The target is a Nudix hydrolase domain-containing protein from Fusobacteriota.

Target sequence: MKLLDIPSLKFLKVGVDSDPLNNNNLEYLEKQNAISALIVNYAGDKVLFVNQYRAGVHNYIYEVPAGLIDEGEEPIHALEREVREETGYRREDYDIIYDSNTGFLVSPGYTTEKIYVYIIKLKSDDIVPLELDLDETENLYTRWIDIRDAGKLTLDMKTIFSLHIYANIIR

Starting design, an 80-residue minibinder: SKFAKMTDEQLFFEFNKLEHEFFSRFGNPARTNYTKKEKALAAKVDSLEDLLFSDLLSDDEKRDLAVEIADFMEDALENN

Co-folded model of the target and the binder:
């Protein structure tokens, strides 16, 4: 496999791999892995979404908080950092009630990305989150969504998948 | 209203963009310094969106409500 040099791309790395049985060239995106976090309030009736623009749909969507894992960073530490940055909640504010452990493949037909899925539950609904710590390229806000409406607000697969996992946990 | 004259596709995009600006300013729970008026603005849109997402409305009624919400959010952004 080899990575292509495309100077106009600042974030995406395009590679070519070969099927060893037929030598067909297969194009793919080389990406860092990520975490995502479905955040449930203490009462269990609301989830915390972020809203941001996504180039792949040319629109603003609701989704669970998510972020890339830094080089050398463990998924659990990326969870703590991203939840703090995007929602203001600190590790002491919540319990982890689901951890995917090995992560899930996002779309192995075209990307190397795995997403480590977490579900976390706030220890109290009286917790006041810290101010968001977003970098200059990030434009997102958070919003508590009634869990009964959450699946109607988005087509984001990691978000819908997380809601399904949570529904199975509390059954 | 300018939103009423849009196609469904145009309205869908403009609504989502306006909603993003609105809740970034008035409804983000990570901010703590909202006035009573600002909290009331966010609460009103939350309530109207609960109706919008319900199973109680026809598609035409949902479109009319989306136009109403968009007009409300735009007025709030311009005057607050």
């Amino acid at each position: 496999m080899k990575l292509l040099d495309i100077p106009s791309l600042k974030f995406l790395k395009v590679g070519v791999d070969s099927d060893p049985l037929n030598n067909n060239n297969l194009e793919y995106l080389e990406k860092q892995n990520a975490i995502s976090a479905l955040i449930v309030n203490y009462a269990g009736d609301k989830v915390l979404f972020v809203n941001q623009y996504r180039a792949g749909v040319h629109n603003y969507i609701y989704e669970v908080p998510a972020g890339l894992i830094d080089e050398g960073e463990e998924p659990i530490h990326a969870l703590e950092r991203e939840v703090r940055e995007e929602t203001g909640y600190r590790r002491e504010d919540y319990d982890i009630i689901y951890d995917s452990n090995t992560g899930f493949l996002v779309s192995p037909g075209y990307t190397t990305e795995k997403i480590y899925v977490y579900i976390i539950k706030l220890k109290s609904d009286d917790i006041v989150p810290l101010e968001l710590d977003l970098d200059e390229t990030e434009n997102l806000y958070t919003r508590w969504i009634d869990i009964r409406d959450a699946g109607k607000l988005t087509l984001d697969m990691k978000t819908i998948f997380s809601l399904h996992i949570y529904a199975n946990i509390i059954r | 209203s300018k939103f009423a004259k849009m196609t469904d596709e145009q309205l869908f995009f403009e609504f989502n963009k306006l909603e993003h600006e609105f809740f970034s300013r008035f409804g983000n729970p990570a901010r703590t310094n909202y006035t009573k008026k600002e909290k009331a603005l966010a609460a009103k849109v939350d309530s109207l969106e609960d109706l919008l997402f319900s199973d109680l409305l026809s598609d035409d009624e949902k479109r009319d409500l989306a136009v109403e919400i968009a007009d409300f959010m735009e007025d709030a952004l311009e005057n607050n």

All structures here are computer models, and the effects on binding are predicted from them rather than measured.

## Design 1: F23S

F23, in the binder's first helix, rests against Y141 and R143 on a target strand. In terms of predicted binding, F23S makes the binder far inferior to its parent, the starting design.

The variant cannot be placed reliably on the target, so its contacts are unknown. Serine is probably too small and polar to replace the ring's packing. F23 stays.

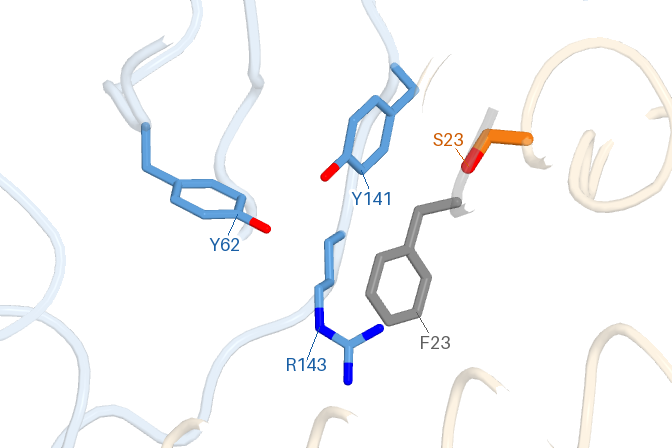
F23S beside target Y62, Y141 and R143, with the old side chain in gray, the new one in orange and target residues in blue. Dashes in these pictures mark polar contacts in a single prediction; a bond that most other predictions lack is treated as absent in the text.

## Design 2: D55G

D55 lies in a binder loop and forms a salt bridge with target K152. With D55G, predicted binding goes down.

Again the model gives no trustworthy bound position. Glycine removes the charge and makes the backbone more flexible, and either effect could contribute. The parent keeps D55.

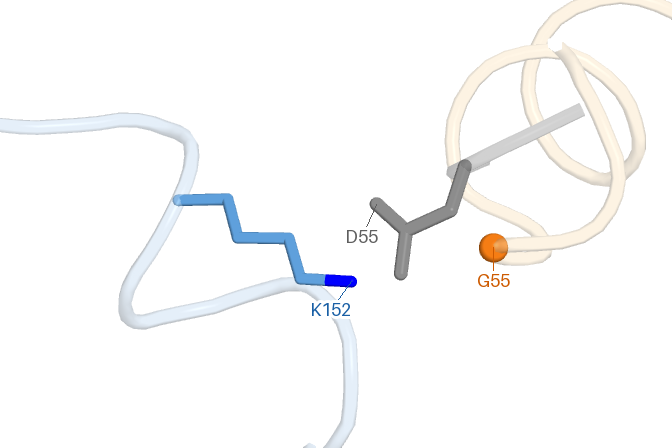
D55G shown with target K152.

## Design 3: D50K

D50, in the binder's second helix, sits close to another negative charge, target D149. If the binder takes D50K, it is expected to bind the target more strongly.

K50 forms salt bridges with target D146 and D149. Elsewhere, binder N28 loses its hydrogen bond to target T142, and binder F53 its backbone hydrogen bond to target K152. The gain could reflect relief of repulsion, new attraction or both, since a charge reversal cannot separate them. This design becomes the parent.

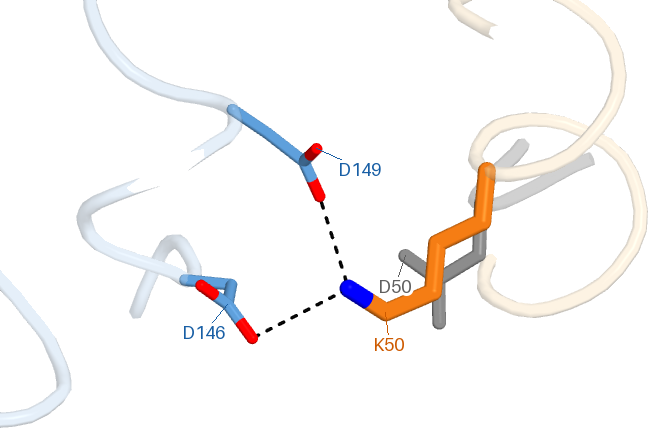
D50K shown with target D146 and D149.

## Design 4: A30M

The binder's loop residue A30 only grazes the target loop from P129 to L132. In the computational screen, A30M is predicted to weaken binding.

Methionine packs against target T87, P129 and L132. Binder N28 regains its hydrogen bond to target T142, but binder H20 loses its bond to target N139. Making room for the larger side chain may disturb more valuable contacts. A30 is retained.

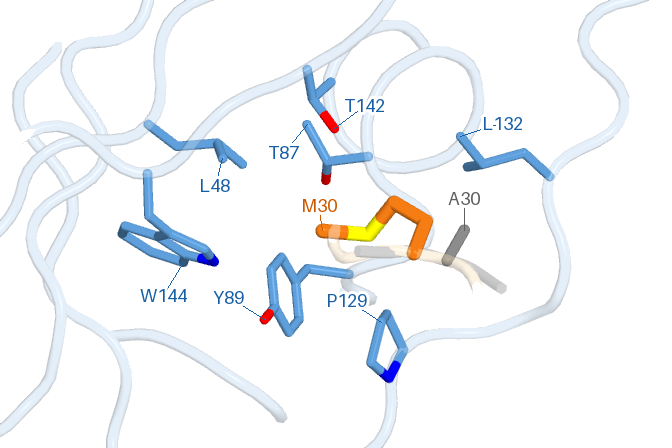
A30M among target residues including T87, P129, L132 and T142.

## Design 5: N16D

N16, in the binder's first helix, lies against target N59 and hydrogen-bonds to it. As for N16D, the binder ends up with about the same predicted binding as before.

Aspartate only brushes target N59 and Y60, while binder F13 gains packing with target H58 and a backbone hydrogen bond to N59. The asparagine's bond seems dispensable, or else these gains offset its loss. The parent keeps N16.

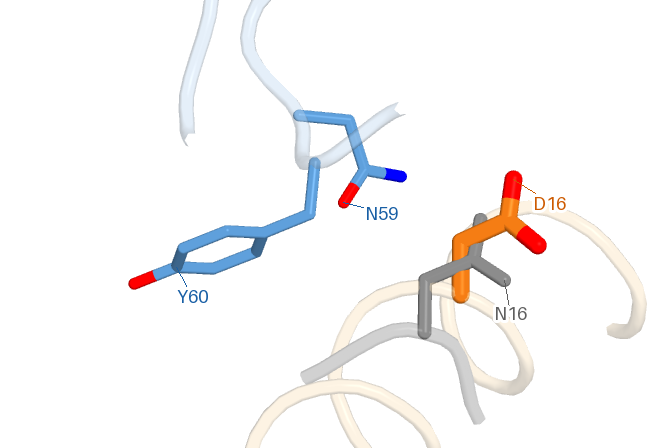
N16D beside target N59 and Y60.

## Design 6: F23E

This mutation puts an acid in place of the binder ring that covers target Y141 and R143. Applied to the parent, F23E is predicted to be highly detrimental to binding.

No dependable model of the complex emerges. Glutamate could in principle pair with the arginine, but its result resembles that of serine, suggesting that the site needs a broad nonpolar surface. F23 remains.

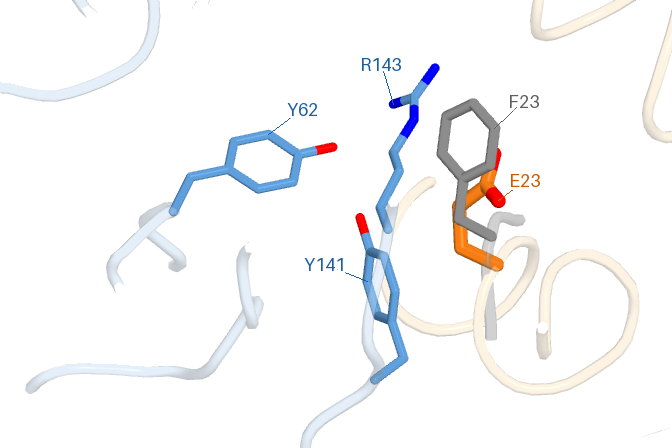
F23E beside target Y62, Y141 and R143.

## Design 7: N16L

Here a hydrophobic side chain of similar size replaces the binder amide that hydrogen-bonds to target N59. For modelled binding, N16L leaves the binder far inferior to the parent.

Leucine still touches N59 but cannot hydrogen-bond through its side chain. Binder H20 loses its bond to target N139 and its packing with L140, although binder F13 and N28 gain contacts. Since aspartate is tolerated without the N59 bond, the likelier problem is a nonpolar group against a polar partner. The mutation is dropped.

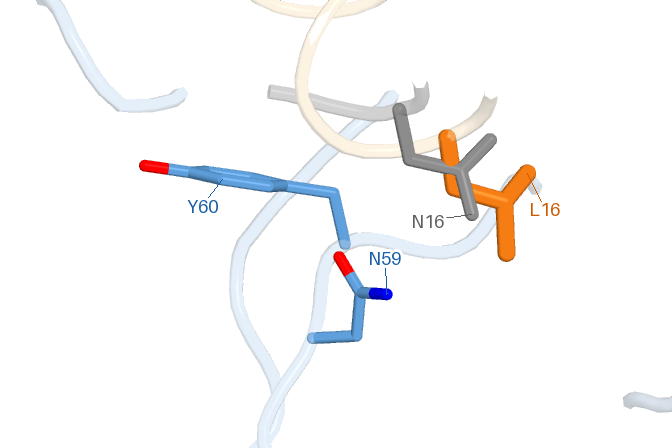
N16L beside target N59 and Y60.

## Design 8: H20R

H20, in the binder's first helix, hydrogen-bonds to target N51 and N139 and nestles against Y60, N139, L140 and Y141. With H20R, computed binding goes down sharply.

Arginine bonds to target N51 and to the backbones of N51 and N139. It packs against N51, Y60 and Y141, but no longer against N139 or L140, and binder K50 now sits near the like charge of target R148. A long, charged side chain probably fits this site poorly despite its hydrogen bonds. H20 stays.

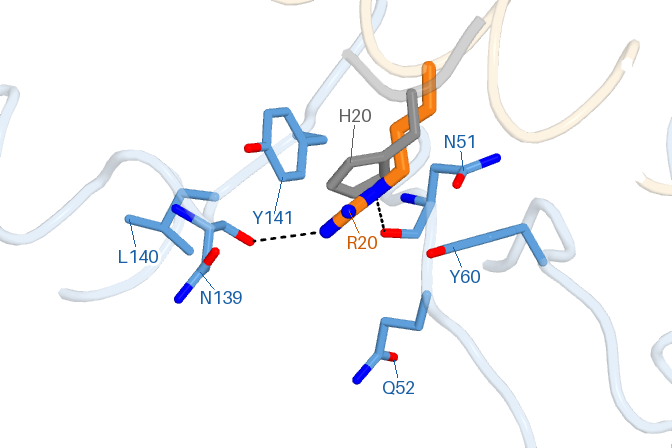
H20R among target N51, Q52, Y60, N139, L140 and Y141.

## Design 9: F53D

F53, in the binder's second helix, leans on L153 in a target helix. If the parent is mutated by F53D, it is expected to bind less strongly.

Aspartate hardly reaches L153. Binder K50 also loses its salt bridge to target D146, and binder H20 its packing with target N139. A short, charged group is presumably a poor partner for leucine. The parent is unchanged.

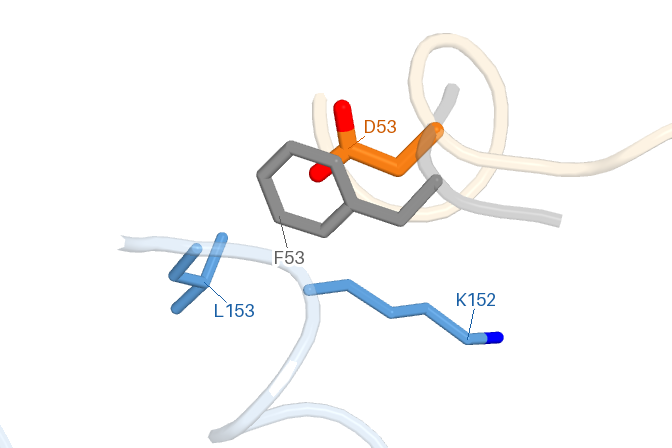
F53D shown with target K152 and L153.

## Design 10: K50Q

Binder K50 pairs with target D146 and D149, and glutamine carries no charge. In the screen, K50Q is predicted to leave binding about the same.

Q50 makes no persistent target contact, while binder N28 and P29 pick up contacts along target Y141 to R143. This suggests that D50K helps mainly by removing an acid from beside target D149, though the added loop contacts may mask some contribution from the salt bridges. K50 is carried forward.

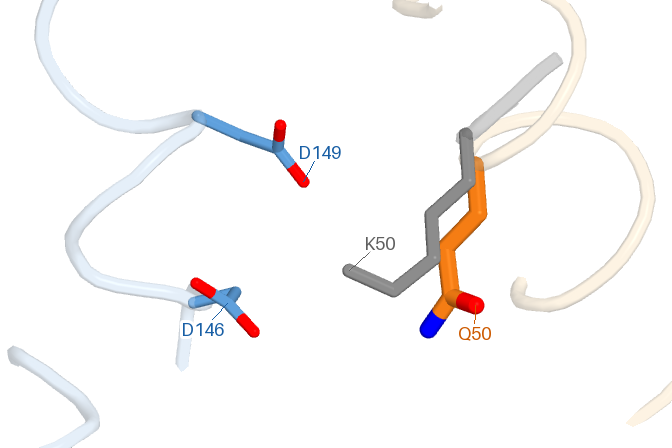
K50Q shown with target D146 and D149.

## Design 11: E49L

E49, in the binder's second helix, forms a salt bridge with target R143. As for E49L, the binder ends up binding worse in the prediction.

Leucine makes only glancing contact with R143, and the other contacts hold. Loss of the charge pair is the simplest explanation. E49 is kept.

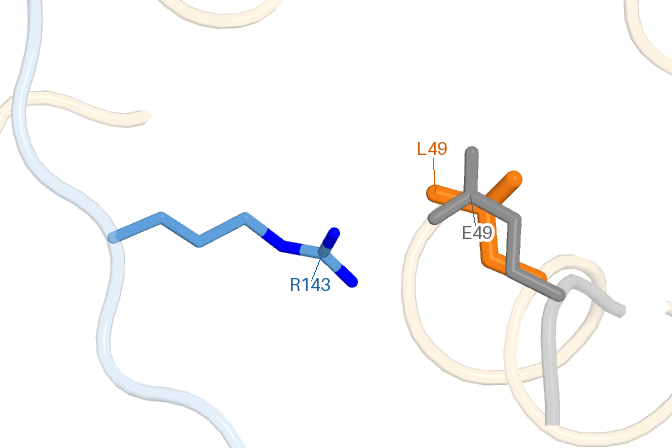
E49L beside target R143.

## Design 12: H20L

Binder H20 combines hydrogen bonds to target N51 and N139 with packing that includes Y60 and Y141. Applied to this binder, H20L is predicted to be detrimental to binding.

Leucine lies against target N51, Y60 and Y141, but the hydrogen bonds and the contact with L140 disappear. Nonpolar packing apparently replaces only part of what histidine supplies. The parent keeps H20.

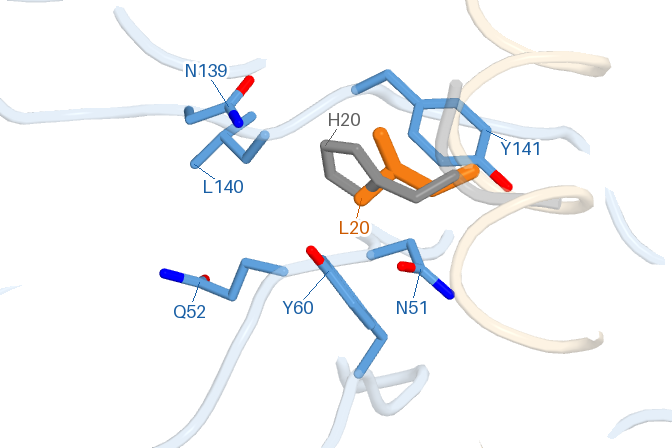
H20L among target N51, Q52, Y60, N139, L140 and Y141.

## Design 13: F53W

This mutation enlarges the binder ring that rests on target L153. In terms of predicted binding, F53W makes the binder superior to the parent.

Tryptophan keeps the L153 contact and extends to target D149, while binder N28 regains packing with target Y141 and its hydrogen bond to T142. Together with F53D, this suggests that the target helix favors a broad aromatic partner. The new parent carries D50K and F53W.

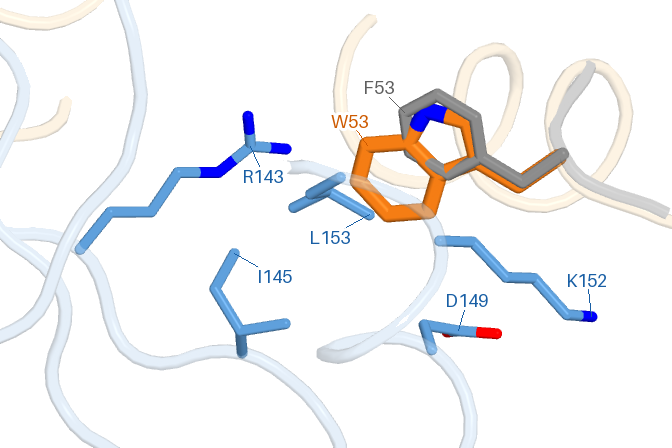
F53W with target R143, I145, D149, K152 and L153.

## Design 14: S24K

S24 is a small residue in the binder's first helix that touches target Y141. With S24K, predicted binding goes up.

Lysine still packs against Y141 and adds a hydrogen bond to target N139. Its length probably lets the hydrocarbon portion lie along the ring while the amine reaches a polar partner. The binder's loop contacts also shift: N28 trades target Y141 and T142 for a hydrogen bond to target E131, and A30 settles against target P129. Binder P29 leaves target T142, and binder F13 gains target Y53, so the benefit may not be purely local. S24K joins the parent.

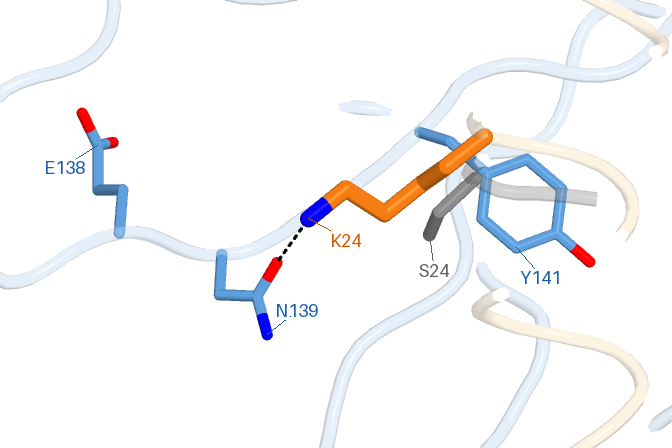
S24K beside target E138, N139 and Y141.

## Design 15: D46Y

D46, in the binder's second helix, forms a salt bridge with target R143. If the binder takes D46Y, it is expected to bind the target less strongly.

Tyrosine hydrogen-bonds to the backbone of target D146, and binder P29 gains contact with target W144, but the salt bridge is gone. As with E49L, a negative charge near R143 seems hard to replace. The binder keeps D46.

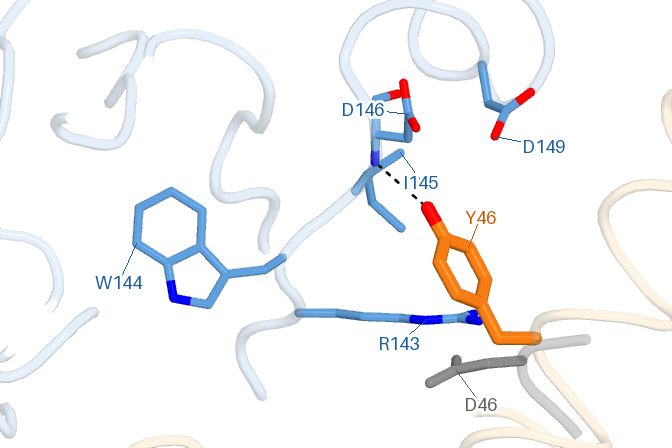
D46Y with target R143, W144, I145, D146 and D149.

## Design 16: H20N

Here a smaller polar side chain replaces the binder histidine that links target N51 and N139. In the computational screen, H20N is predicted to weaken binding.

Asparagine hydrogen-bonds to target N51, including its backbone, and packs against Y60 and Y141, but loses N139 and L140. Arginine, leucine and asparagine all give up packing with that target loop, which suggests that histidine's shape matters along with its polarity. H20 is retained.

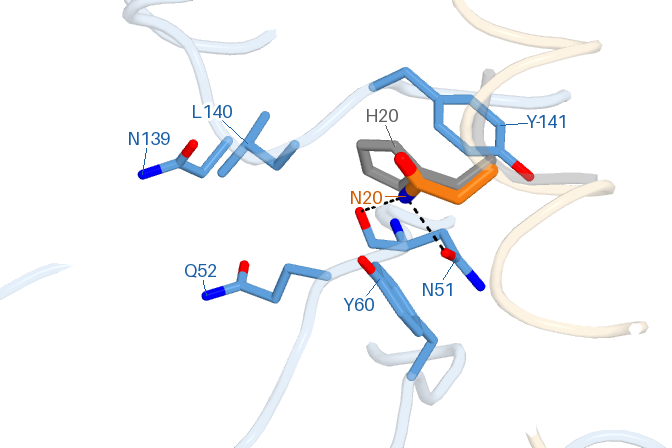
H20N among target N51, Q52, Y60, N139, L140 and Y141.

## Design 17: E19D

E19, in the binder's first helix, hydrogen-bonds to target Y62, packs against it and forms a salt bridge with target R143. As for E19D, which shortens the side chain by one carbon, the binder ends up with far worse predicted binding.

Aspartate keeps the hydrogen bond and salt bridge but loses the packing with Y62. Binder F13, N16 and N28 lose contacts with target Y53, Y60 and E131, respectively, while binder H20 and P29 gain some. Reaching the same partners with a shorter side chain may pull the interface out of position, though the contacts do not fully explain so large a loss. E19 stays.

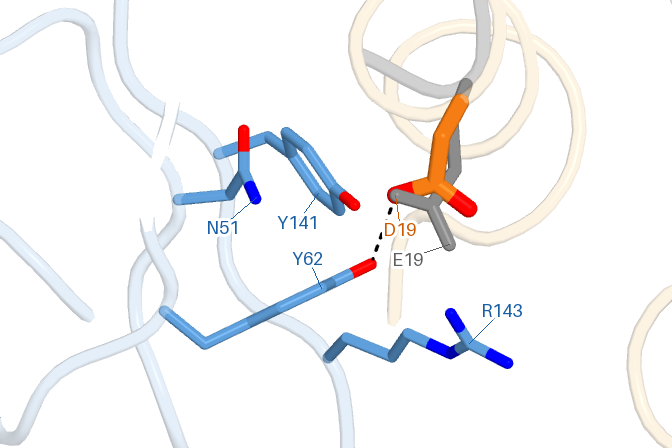
E19D with target N51, Y62, Y141 and R143.

## The best design and what the target wants

The best design combines D50K, F53W and S24K. It is predicted to bind far better than the starting design, and its interface is modelled with confidence.

Final sequence: SKFAKMTDEQLFFEFNKLEHEFFKRFGNPARTNYTKKEKALAAKVDSLEKLLWSDLLSDDEKRDLAVEIADFMEDALENN

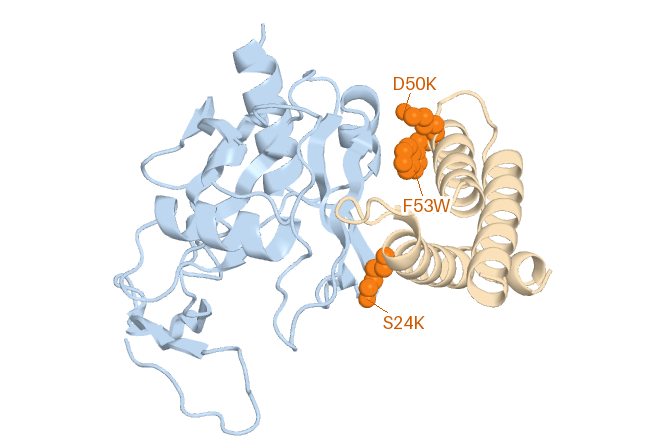
The final complex, with the target in pale blue, the binder in pale orange and the side chains that differ from the start as orange spheres.

The predictions favor an interface built around binder E19, H20 and F23, which face the target's strands from the first helix. Position 19 needs glutamate's length to engage target Y62 and R143, as the same charge on a shorter side chain does not suffice. Position 20 does best with histidine, which bonds to target N51 and N139 while packing against the nearby tyrosines. Position 23 favors an aromatic ring over target Y141 and R143. Beside this core, the binder prefers a small polar residue at 16, lysine over serine at 24, and alanine over methionine at loop position 30.

In the binder's second helix, the predictions favor acids at 46 and 49 to pair with target R143, lysine or neutral glutamine at 50 near target D149, and tryptophan at 53 to cover target D149 and L153. In the following binder loop, D55 is worth keeping opposite target K152.

The changes to avoid, by these predictions, are removing or shortening the acids around target R143, placing an acid at binder position 50, swapping the rings at 23 and 53 for small polar or acidic groups, and putting leucine at the polar positions 16 and 20. New contacts alone do not ensure better predicted binding, so each mutation has to be weighed against the contacts it displaces.